Refining a minibinder against a cupin domain

The surface our binder covers is made mostly of loops near the target's N-terminus, with exposed backbone, a hydrophobic patch and several arginines. The target is a cupin type-2 domain-containing protein from unclassified Betaproteobacteria, and the binder has 75 residues. All the structures and binding outcomes we discuss come from computation, not measurement.

Here is the target: MAKIVNTYDVPRLYSQNDGRFRYEAVKENVLGLKNICGEIVVYPPGSSGASHKHIGTEHLFYITEGRGTIYIDDQPQEVKAGDFIAVFDGERHWFKNHTQETFAFLELFAPVKYQSIWDNPDLK

And here is the starting binder: GRLRVDIVIENGDIDDDDDEDVILVFVIKDENGKKTASVRIKRKDINDAVIEEKAKSLSKDEAKAFKKMARLMVN

The binder's first strand pairs with the backbone of target R12 and Y14. The following loop sets I14 and several aspartates against target R20 and R22, and the second helix covers target V10, P11 and V30. Each step makes substitutions in the best binder so far, the parent, which is replaced only when a variant ranks higher.

We begin with M73L and V74L, at the end of the second helix, and computed binding holds about level. Leucine 73 keeps methionine's contact with target P11 but no longer reaches target L13. Binder position 74 still hydrogen-bonds to target N29 through its backbone.

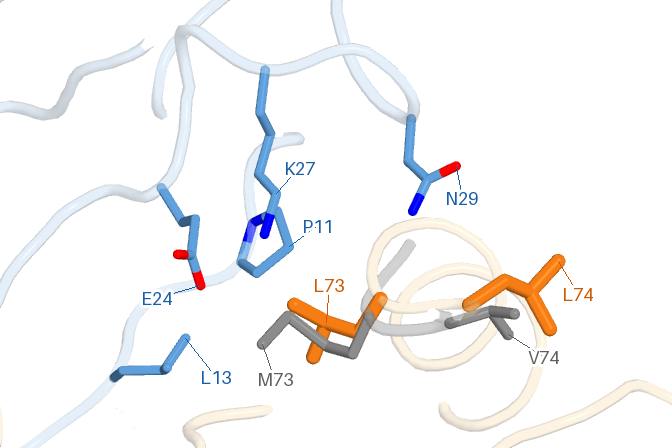
M73L and V74L near target P11, L13 and N29, with old side chains gray, new ones orange and target residues blue. Only one of the repeated predictions is pictured each time, with dashes for its possible hydrogen bonds; only those that persist from model to model count as bonds in the text.

Next comes I7M, in the first strand, which ranks lower. Methionine keeps the backbone pairing and adds contacts with target P11 and R12, while binder M73 loses target L13. Isoleucine's branched, strand-favoring shape may matter more than extra reach.

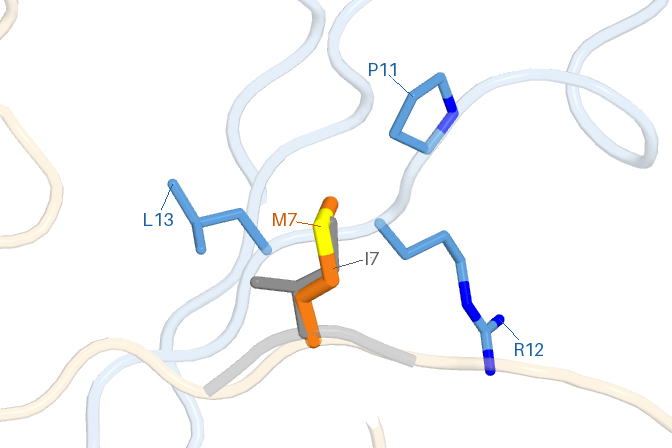
I7M beside target P11, R12 and L13.

With I7W and M73V, computed binding goes down sharply. Tryptophan stretches to target E24, valine gives up target P11 and L13, and binder L72 loses target K27 and V30. A bulkier strand and a trimmed helix may together loosen the helix's fit.

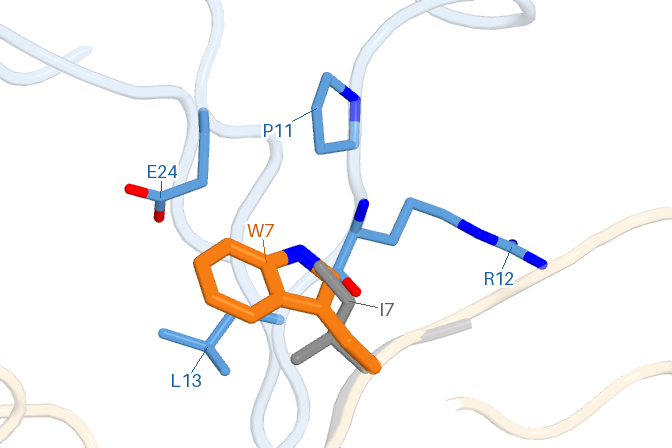
I7W with target P11, R12, L13 and E24.

Pairing G12D, in the loop, with M73L ranks far lower. The aspartate gains a hydrogen bond to target N17, but the binder shifts and its D17 loses the salt bridge to target R22. Since M73L was tolerated in another pair, we might suspect the loss of glycine's flexibility, though it is not tested alone.

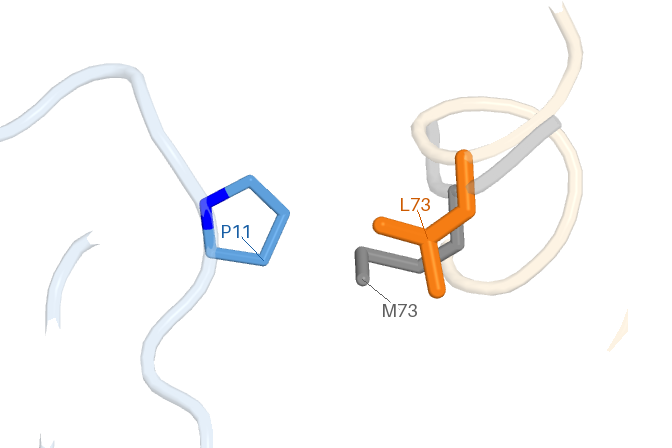
M73L near target P11, with the old binder overlaid on the new pose.

Back on the first strand, D6T and V8I leave the ranking essentially unchanged. Threonine gives up the salt bridge to target R12 but stays against target Y14, and isoleucine meets target Q16 as valine did. New packing by binder D13 and I14 may compensate.

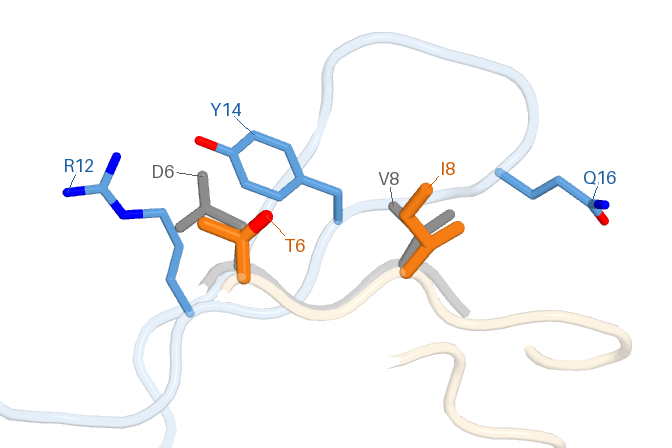
D6T and V8I alongside target R12, Y14 and Q16.

V74N, just past the helix, makes no appreciable difference to computed binding. The hydrogen bond to target N29 survives, as we might expect of one made by the binder's backbone.

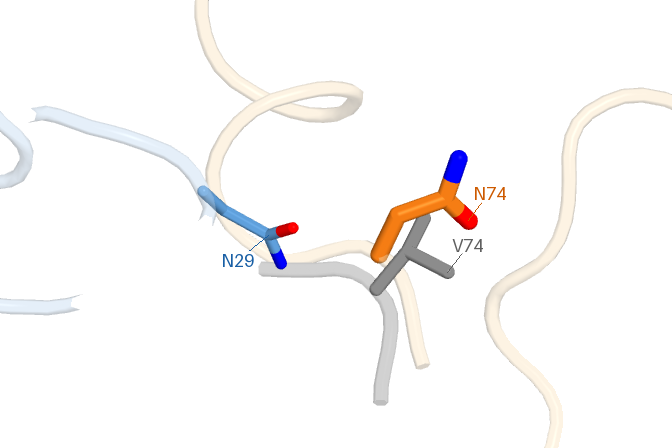
V74N next to target N29.

Now take L72F, in the second helix. The modelled interface improves, and this becomes the parent. Phenylalanine keeps leucine's contacts with target P11 and V30, reaches target V10, and adds a backbone hydrogen bond to target N29. The larger ring probably covers this hydrophobic patch more fully.

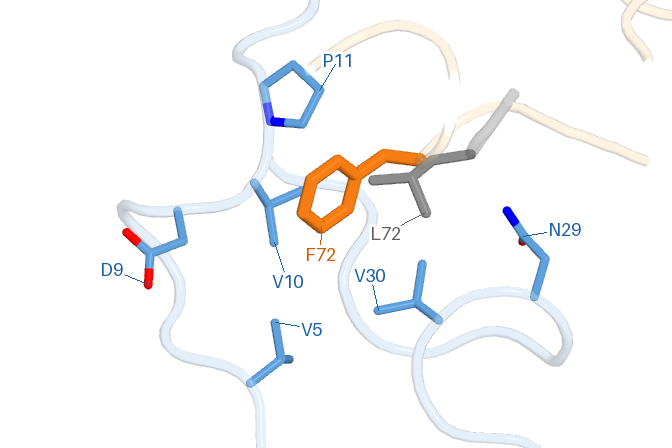
L72F among target V10, P11, N29 and V30.

The substitution V74Q sends computed binding down. The backbone bond to target N29 remains, while the distant binder D6 loses its salt bridge to target R12. The local contacts do not explain why glutamine costs something when asparagine did not.

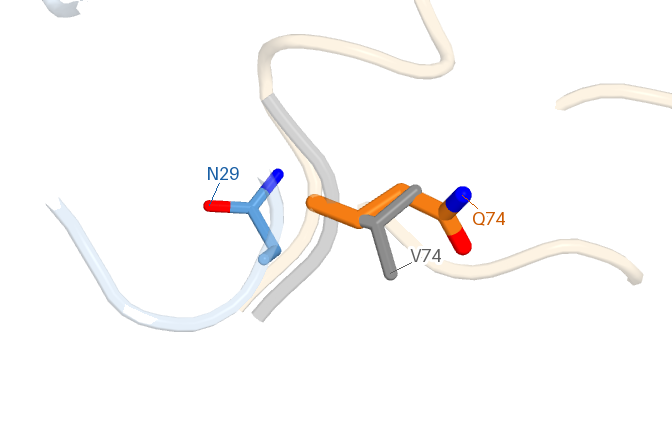
V74Q beside target N29.

R2P and V8L together rank higher, and both are carried forward. Binder position 2 has no lasting contact before or after. On the strand, valine's contact with target Q16 expands to target Y14, S15 and Q16 with the longer leucine. That broader packing is a plausible cause, but we cannot separate it from the proline's effect.

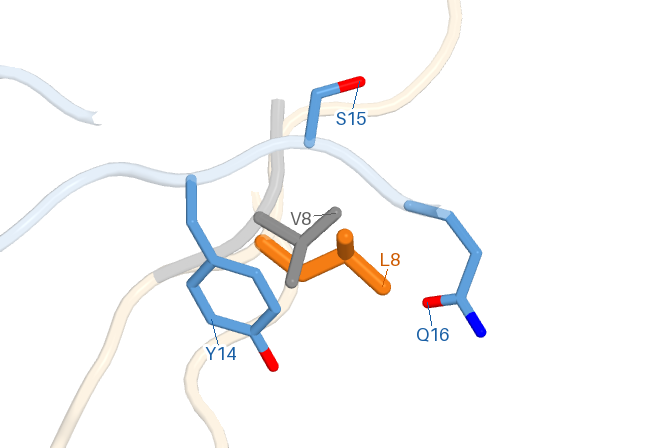
V8L against target Y14, S15 and Q16.

In the second strand, V27S makes the modelled interface deteriorate badly. Valine only grazes target Y14, and serine makes no stable contact, yet binder D6 and I7 both lose bonds to target R12. A likely reading is that valine supports the first strand from within the binder.

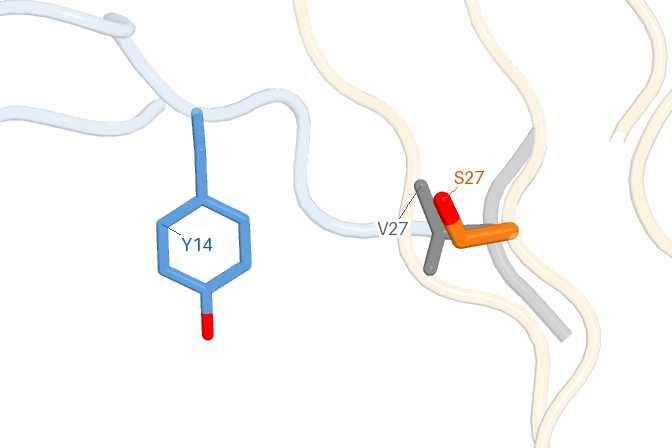
V27S and target Y14.

The next step combines I7Y with N11T and ranks much lower. In the parent, I7 lies against target P11 and L13, while N11, in the loop, merely brushes target K124. The variant cannot be placed reliably on the target, so we have no new contacts to interpret.

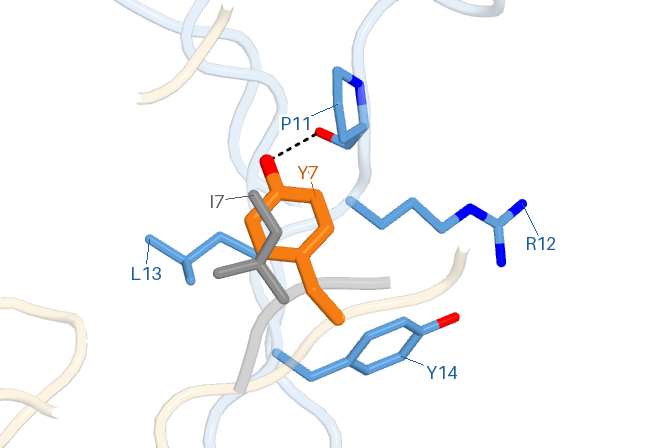
I7Y with target P11, R12, L13 and Y14.

With G12R and I14D in the loop, computed binding drops steeply. The parent's I14 rests on target Y14, S15, R20 and F21. Here the binder moves, and neither new residue keeps hold of the target. Putting a charge where a hydrophobic side chain was packed is probably costly, though losing glycine may also count.

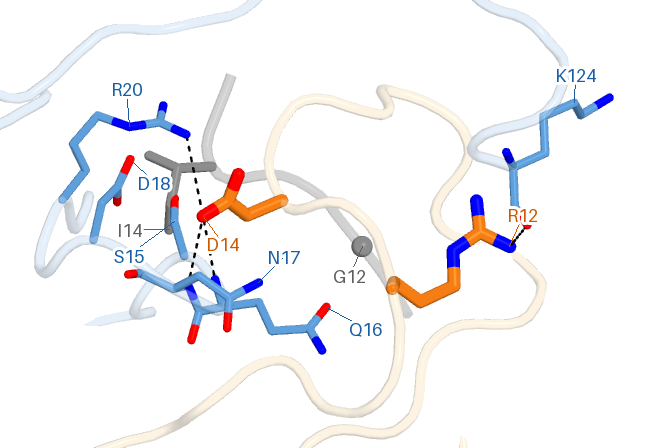
I14D and G12R near target S15, N17 and R20, with the old binder overlaid on the new pose.

Combining I14D with F72L also ranks far lower. This time aspartate forms a salt bridge with target R20, but it lacks isoleucine's packing against target Y14 and F21. Leucine, undoing an earlier gain, loses target V10. The new polar bonds apparently cannot repay the packing lost at both sites.

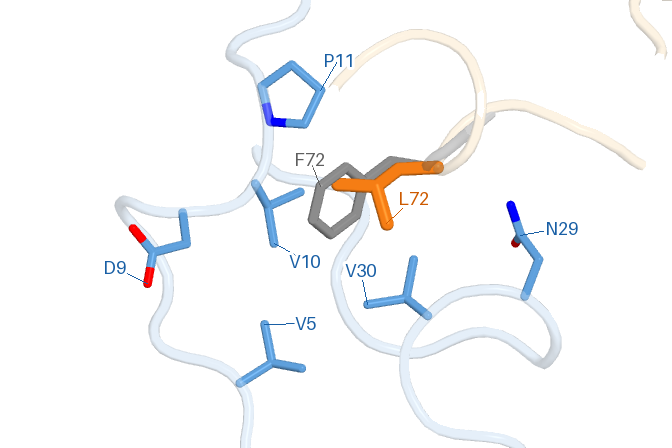
F72L among target V10, P11, N29 and V30.

Now I9L and D13T go in, and the modelled interface improves, giving us a new parent. On the strand, leucine keeps the same contacts with target L13 and Y14. In the loop, threonine retains the backbone bond to target R22 but gives up target W118 and the salt bridge to target R20. It also removes a negative charge near target D18. That relief may help, as may a subtler fit of the leucine.

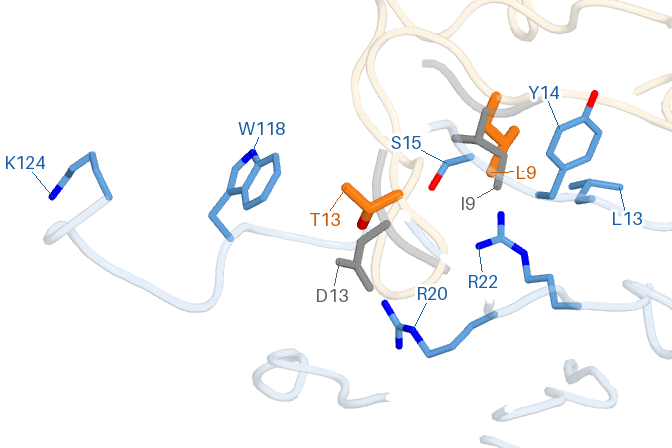
I9L and D13T with target L13, Y14, R20, R22 and W118.

I7F with V27M brings a large fall in computed binding. Phenylalanine still touches target P11 and L13, but the backbone pairing with target R12 breaks, and binder D6 loses its contacts. Methionine lacks valine's light touch on target Y14. Either larger side chain could be displacing the first strand.

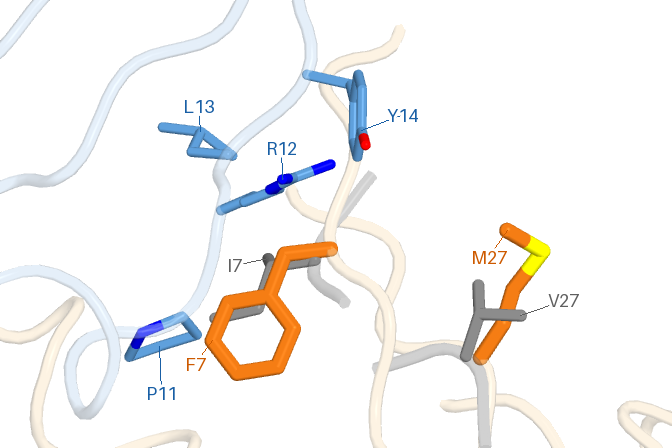
I7F and V27M near target P11, R12, L13 and Y14.

In the loop, D17Y ranks lower. Tyrosine replaces the salt bridge to target R22 with packing against target L13 and R22 and hydrogen bonds to target R22 and E24. Meanwhile, binder T13 and D15 lose hydrogen bonds, suggesting that the ring fits at the expense of its neighbors.

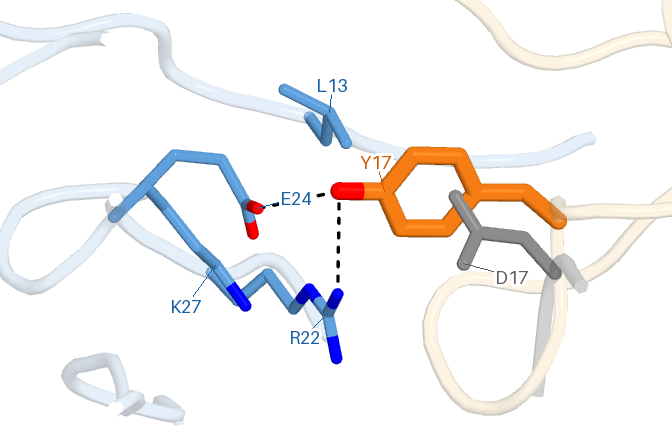
D17Y beside target L13, R22 and E24.

The best design overall therefore carries R2P, V8L, I9L, D13T and L72F. It ranks far higher than the start, and its interface is predicted with confidence.

Its sequence is: GPLRVDILLENGTIDDDDDEDVILVFVIKDENGKKTASVRIKRKDINDAVIEEKAKSLSKDEAKAFKKMARFMVN

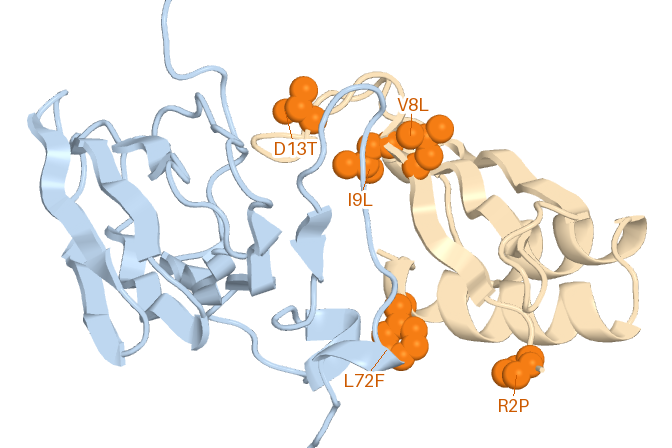
The final complex, with the target pale blue, the binder pale orange and side chains that differ from the start as orange spheres.

So what does this target want? The predictions favor a binder strand paired with target R12 and Y14, with isoleucine at position 7 and leucines at 8 and 9, though each leucine arrived with another substitution. In the loop, they favor hydrophobic I14 against target Y14 and F21, with binder D15 and D17 meeting the charges of target R20 and R22. On the helix, they favor phenylalanine at 72 over target V10, P11 and V30, while binder position 74 contributes through its backbone.

They argue against methionine at binder position 7, tyrosine at 17, serine at 27 and glutamine at 74. On the evidence of paired substitutions, they also discourage aromatic rings at 7 and charges at 12 or 14. Added bulk seems to help computed binding only where the strand and loop can stay in place around it.